Designing a minibinder against a UPF0033 domain protein

The starting design is an 82-residue helical minibinder that rests its third and fourth helices against the target, a UPF0033 domain-containing protein from Sphingomonadaceae.

Target sequence: MSGSPLLVDARGMRCPWPVLRVARAARQAGAGVTIHVVADDPAAPGELARLVAANGWSISPADTAIGRGSAITVPPRD

Starting design: SLARALVRALKRSMKTASPTARRILERTLAEFRRTGDATRVHKFLSDLVVNELPEREWPQLEAVFTVLIRLVKQQRAERRRQ

Folding the sequences together gives this model.
Amino acid sequence: MSGSPLLVDARGMRCPWPVLRVARAARQAGAGVTIHVVADDPAAPGELARLVAANGWSISPADTAIGRGSAITVPPRD
Amino acid sequence: SLARALVRALKRSMKTASPTARRILERTLAEFRRTGDATRVHKFLSDLVVNELPEREWPQLEAVFTVLIRLVKQQRAERRRQ
């Protein structure tokens, strides 16, 4: 619970929906959250990269509870 | 053109949209007419959807996002050639 990544299961979704689900999860959870996302639309990696760049977040490959995906980190607010 | 297609997609989606989605679509059309910048409009629309529209209503915007993403790519390609 505390410190656990927030899982966004976006398998079977086409863009832009995986990206919007991640954006909403980040908004609701706030600064300091780690989000694990799994998506299978080939366009999703590029769209996620644009989201993280626009917001100053980070993204890296990750093993998630539902498979290989990405970890997005929303940095802490000062 | 993709710009005209976007305006048509926005107006068509408004006809069947929920009240919240319709307001979002109207504001998005106004932003596009003001700026002509698909990248700005994409962020504008995405922020409104995330902040104001229940997720179960998001599919109402699929046609708009489809055209908008194509226009973003077109405008980016045009800027690279200049």

The binder's V50, W58, E62 and F65 cover a patch formed by target P16, W17, L20 and A23 and edged by R21 and R24. Binder E55 forms a salt bridge with target R21, binder N51 hydrogen-bonds to target R27, and binder R76 lies near the target's like-charged R50. All structures and outcomes here are computed, with nothing measured in a lab. Each variant is compared with the parent sequence, the best design so far.

1. What does E55->N + P59->I do? It is predicted to diminish binding. In the parent sequence, E55 pairs with target R21 and P59 grazes target W17. The variant has no reliable pose, so the loss of charge pairing is only a plausible cause, and neither mutation can be singled out.

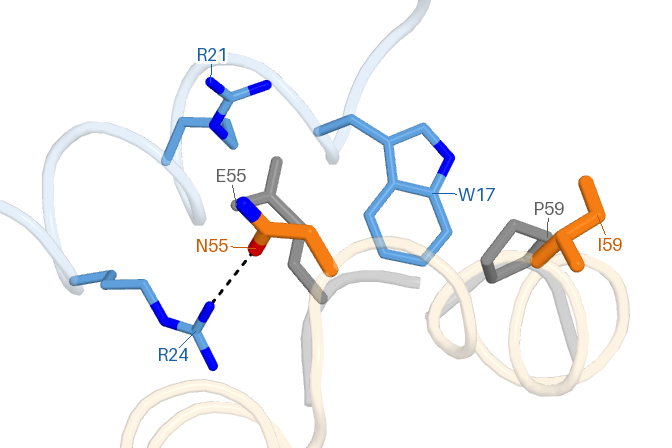
E55->N + P59->I with target W17, R21 and R24; old side chains are gray, new ones orange and target residues blue. Here and below, any dashes link polar atoms that lie close in one sampled model; the text goes by what most predictions agree on, which may be fewer bonds.

2. Does L61->I, in helix 4, make a difference? The mutation is predicted to be harmless, but brings no gain and is not kept. Both side chains only brush target W17, which may be why their branching matters little.

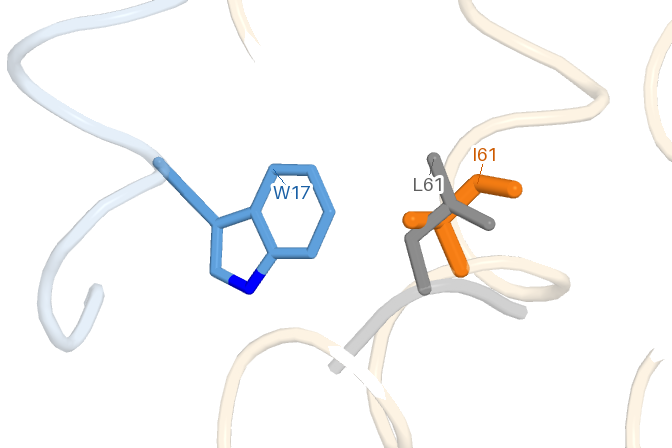
L61->I beside target W17.

3. How about L53->Q, in the loop between helices 3 and 4? It underperforms badly in silico. L53 makes only glancing contact with target R24, and the variant cannot be placed with confidence. The contacts do not explain so large a drop, though a hydrophobic residue may help shape the loop.

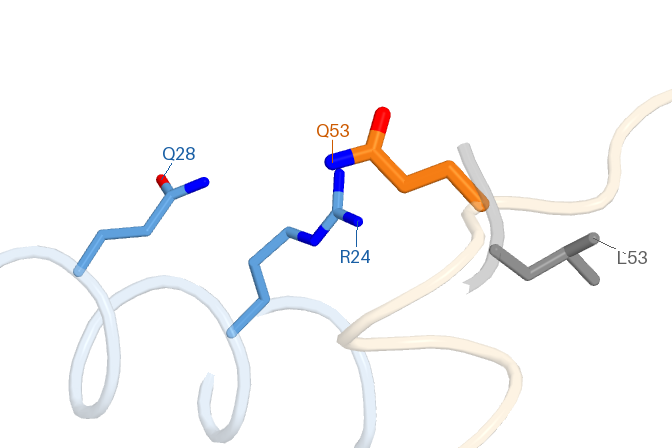
L53->Q laid onto the parent's pose, with target R24 and Q28.

4. What follows from F65->I? Predicted binding is sharply diminished. The phenylalanine ring lies against target P16, W17 and L20, and without it no dependable pose emerges. Isoleucine is also hydrophobic, but probably cannot cover this patch as a broad, flat ring does.

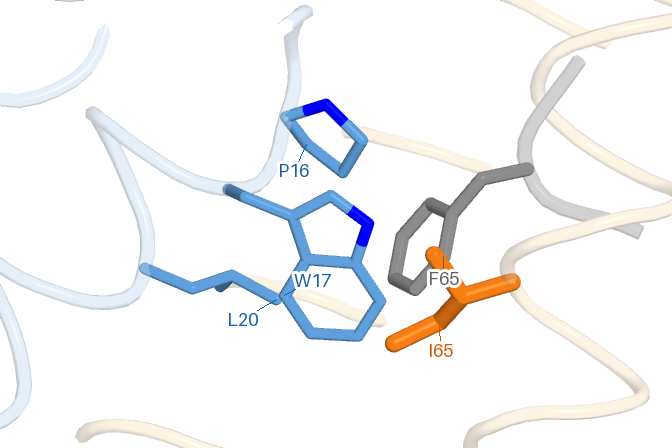
F65->I with target P16, W17 and L20.

5. How does L53->F + E55->Q fare? It ties with the parent sequence in silico and is set aside. The salt bridge to target R21 goes, as does binder V50's packing against target R24. That arginine instead hydrogen-bonds to binder Q55 and the backbones of V49 and F53. Binder L61 also settles onto target W17, and binder R76 leaves target R50. Gains and losses appear to cancel.

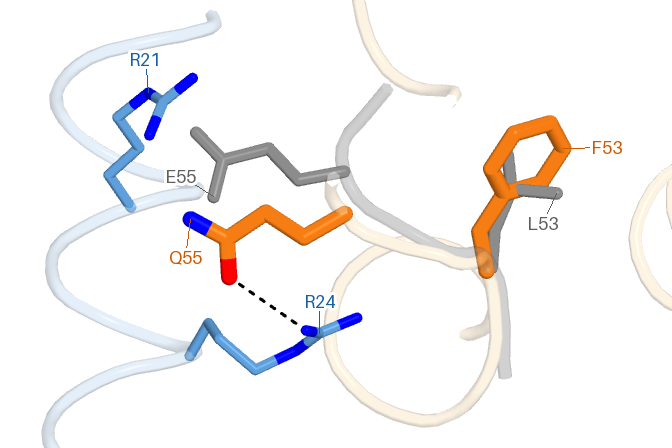
L53->F + E55->Q with target R21 and R24.

6. What happens with S46->M + F65->I? The pair is predicted to be harmful. S46 ordinarily just reaches target L20, which binder F65 also covers, and the variant's placement is uncertain. The drop is smaller than with F65->I alone, so methionine may partly compensate for the missing ring.

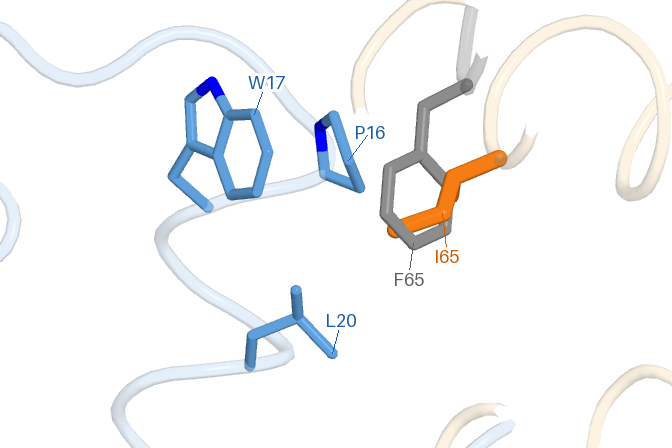
The F65->I mutation of this pair, with target P16, W17 and L20.

7. And V49->E + W58->K? This variant underperforms by a wide margin in silico. V49 sits at the edge of target L20, while W58 spans target W17, L20, R21 and R24. No trustworthy pose remains, but lysine would presumably sacrifice that packing and bring positive charge toward the arginines. The glutamate may contribute too.

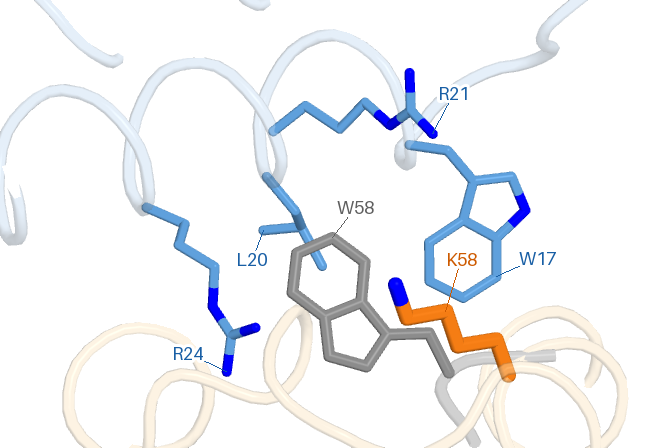
W58->K laid onto the parent's pose, with target W17, L20, R21 and R24.

8. Where does E55->Q + F65->I land? It is predicted to diminish binding greatly. The charge that pairs with target R21 and the ring over target P16, W17 and L20 are both removed, leaving the pose unresolved. F65->I alone does comparable damage, so we learn little about glutamine.

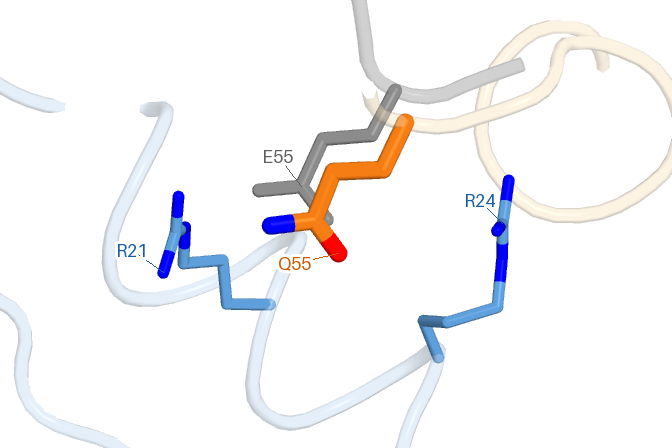
E55->Q with target R21 and R24.

9. What should we expect of V50->Y + R76->Q? Together they are predicted to be very harmful. V50 nestles among target L20, A23 and R24, where tyrosine may be too bulky. Glutamine removes a positive charge near target R50, but with no credible pose and two mutations at once, the cause stays open.

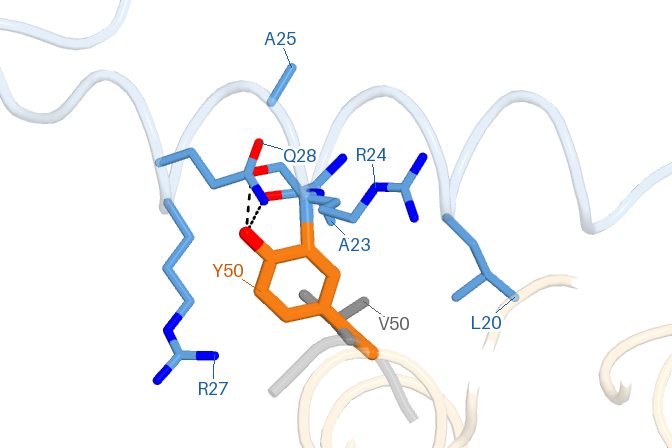
V50->Y with target L20, A23, R24, A25, R27 and Q28.

10. What comes of E62->S + I69->M, both in helix 4? The pair is predicted to boost binding, and this variant becomes the parent sequence. E62 presses against target W17, whereas serine scarcely meets it. I69 has no stable partner, while methionine just reaches target E47. Less crowding at the tryptophan or a longer reach at 69 could be responsible.

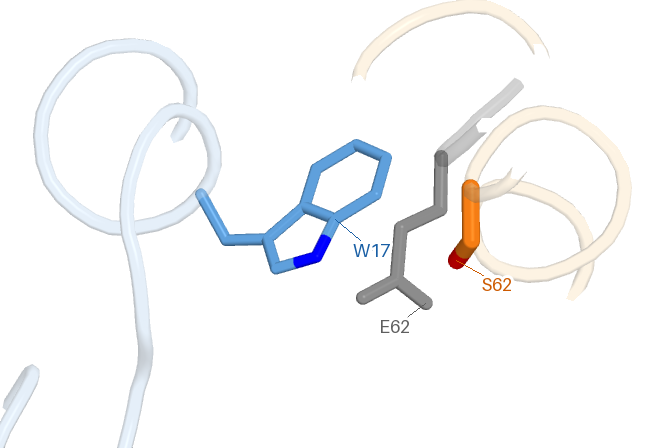
E62->S beside target W17.

11. Does R4->D + R76->E change the picture? It is predicted to be neutral and is not carried forward. Binder position 4 stays off the interface. E76 replaces a like-charge encounter with a salt bridge to target R50, and binder M69 packs against target E47. An attractive-looking charge pair evidently need not improve the whole design.

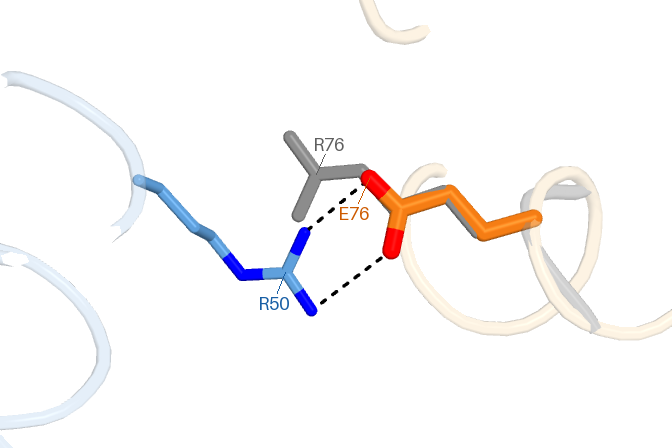
R76->E with target R50, the old binder laid onto the new pose.

12. What about T39->E + H42->L, in helix 3? This variant strongly outperforms the parent sequence in silico and replaces it. Neither original residue holds a target contact; afterward E39 skims target R50 and L42 still has none. Elsewhere, binder M69 now rests on target P16, and binder R76 gains a salt bridge to target E47. The benefit may come from better seating of the helices, though neither mutation can claim it alone.

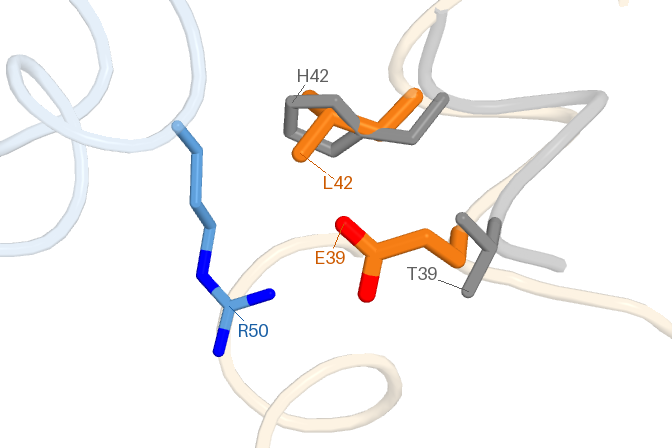
T39->E + H42->L with target R50.

13. How does E39->D + R76->E compare? Predicted binding falls steeply. Both new acids form salt bridges with target R50, but binder R76's bridge to target E47 and its packing on R50 disappear. The same reversal is tolerated in variant 11, before those contacts exist, which suggests that they now matter.

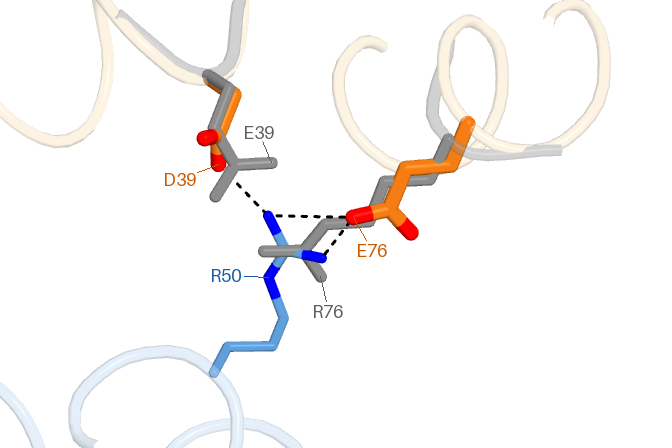
E39->D + R76->E with target R50, the old binder laid onto the new pose.

14. What is the effect of N51->L + R76->Q? It is predicted to be highly harmful. Leucine still lies against target R27 but cannot supply asparagine's hydrogen bond. Glutamine loses the bridge to target E47 and hardly reaches target R50. Either lost polar contact could account for the result.

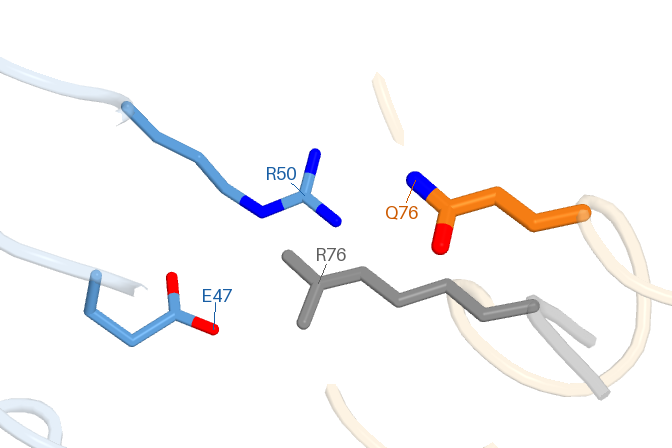
R76->Q with target E47 and R50.

15. Does P59->K matter? It is predicted to be helpful and joins the parent sequence. Neither residue makes a lasting target contact, so contacts do not explain the gain. Replacing proline may steady helix 4, although variant 1 also removes it, alongside E55->N, and does worse.

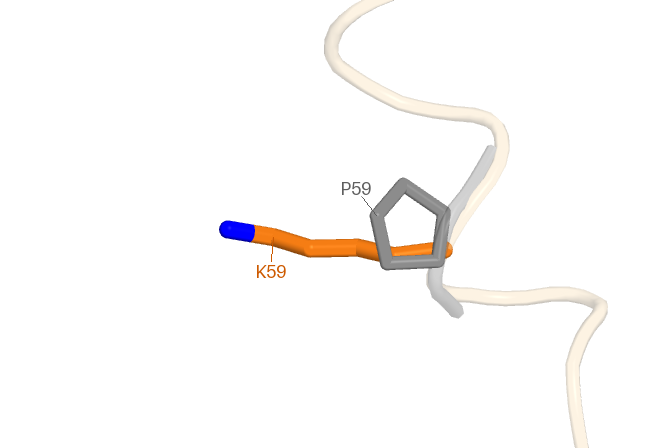
P59->K, with no target residue near enough to draw.

16. What does S62->R + R76->A bring? The variant underperforms heavily in silico. R62 lies more fully against target W17 than serine does, but approaches the positive target R14. Alanine gives up the contacts with target E47 and R50. Both repulsion and the missing salt bridge are plausible costs.

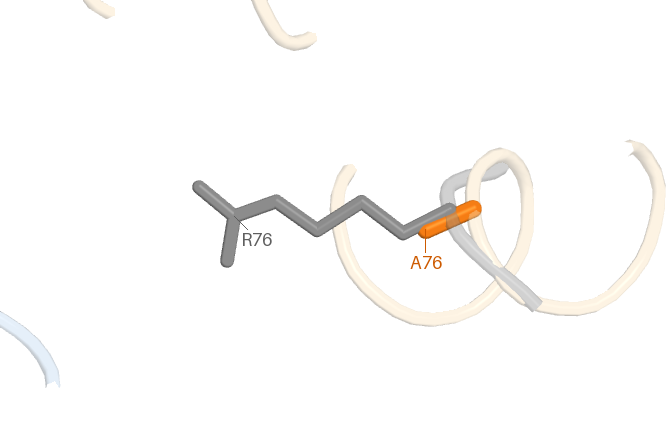
R76->A, the old binder laid onto the new pose, with no target residue near enough to draw.

17. How does M69->I + R76->E turn out? It is predicted to diminish binding severely. Methionine covers target C15 and P16, while the shorter isoleucine keeps only P16. E76 finds no steady partner in place of target E47 and R50, so this stretch of helix 4 seems to lose much of its hold.

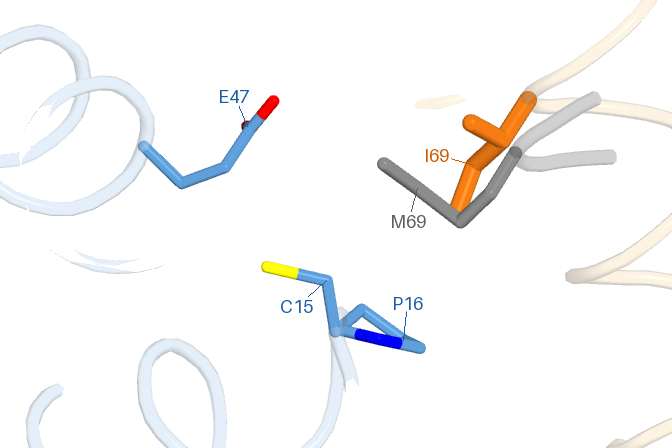
M69->I with target C15, P16 and E47.

18. And if we make W58->V + L61->N? The combination is predicted to be very harmful. Valine keeps target W17 but loses L20, R21 and R24, and asparagine drops leucine's faint contact with that tryptophan. The missing indole ring is the likelier cause, though W58 is never mutated alone.

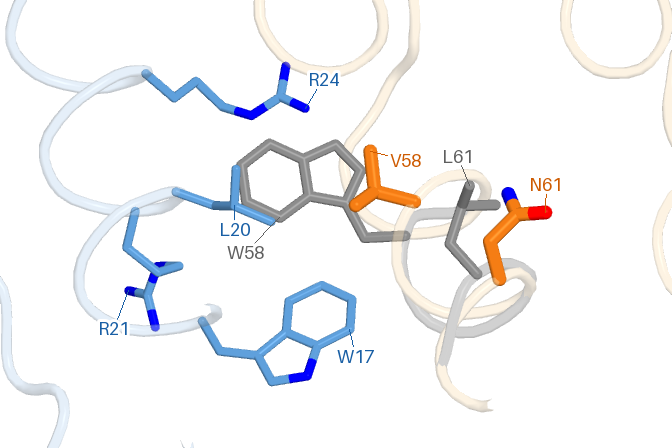
W58->V + L61->N with target W17, L20, R21 and R24.

19. What does V49->Q do? It greatly underperforms in silico. V49 only lightly touches target L20 and R24, yet the variant has no convincing pose. As the other polar replacement here, in variant 7, also fares badly, valine may support the binder's packing beneath the interface.

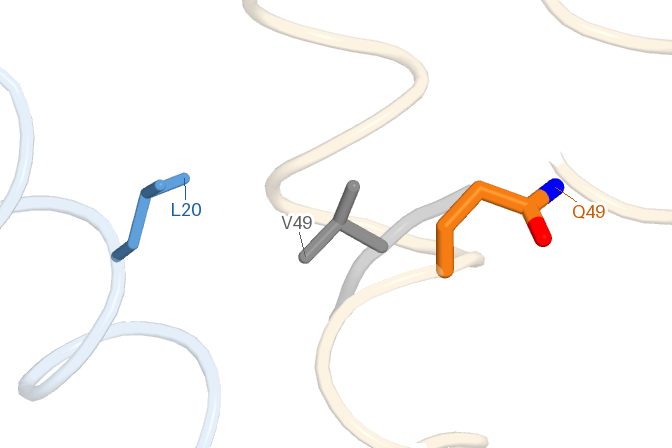
V49->Q beside target L20.

The best design is variant 15, which carries T39->E + H42->L + P59->K + E62->S + I69->M. It far outperforms the starting design in silico, and its interface is predicted with confidence.

Final design: SLARALVRALKRSMKTASPTARRILERTLAEFRRTGDAERVLKFLSDLVVNELPEREWKQLSAVFTVLMRLVKQQRAERRRQ

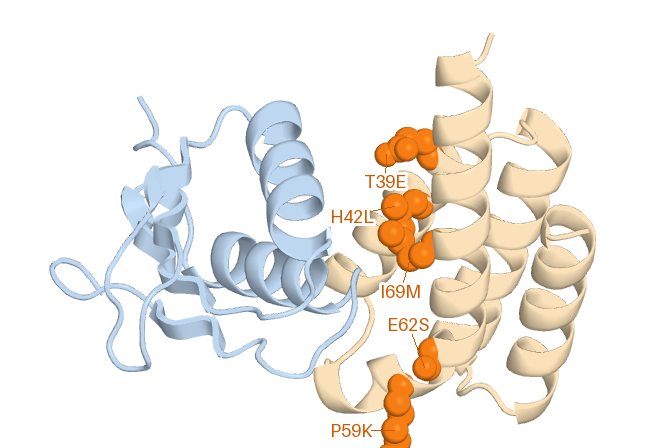
The final complex, with the target pale blue, the binder pale orange and side chains that differ from the start as orange spheres.

What, then, does this target want? The predictions favor large aromatic side chains at binder positions 58 and 65 over the target's P16, W17 and L20, with a compact V50 beside them and a flexible M69 reaching target C15 and P16. Around that center they favor polar partners: binder N51 for target R27, the binder backbone at 50 and 53 for target R24, and binder R76 for target E47. Binder E55 pairs with target R21, though glutamine is tolerated there alongside L53->F.

The predictions also favor E39 with L42, S62 with M69, and K59, although several of these binder residues have little or no target contact. They argue against shrinking the aromatic anchors, putting polar side chains at binder positions 49 or 53, and replacing R76 once its salt bridge has formed, with the caution that the evidence for positions 50, 51, 55, 58, 69 and 76 comes only from paired mutations.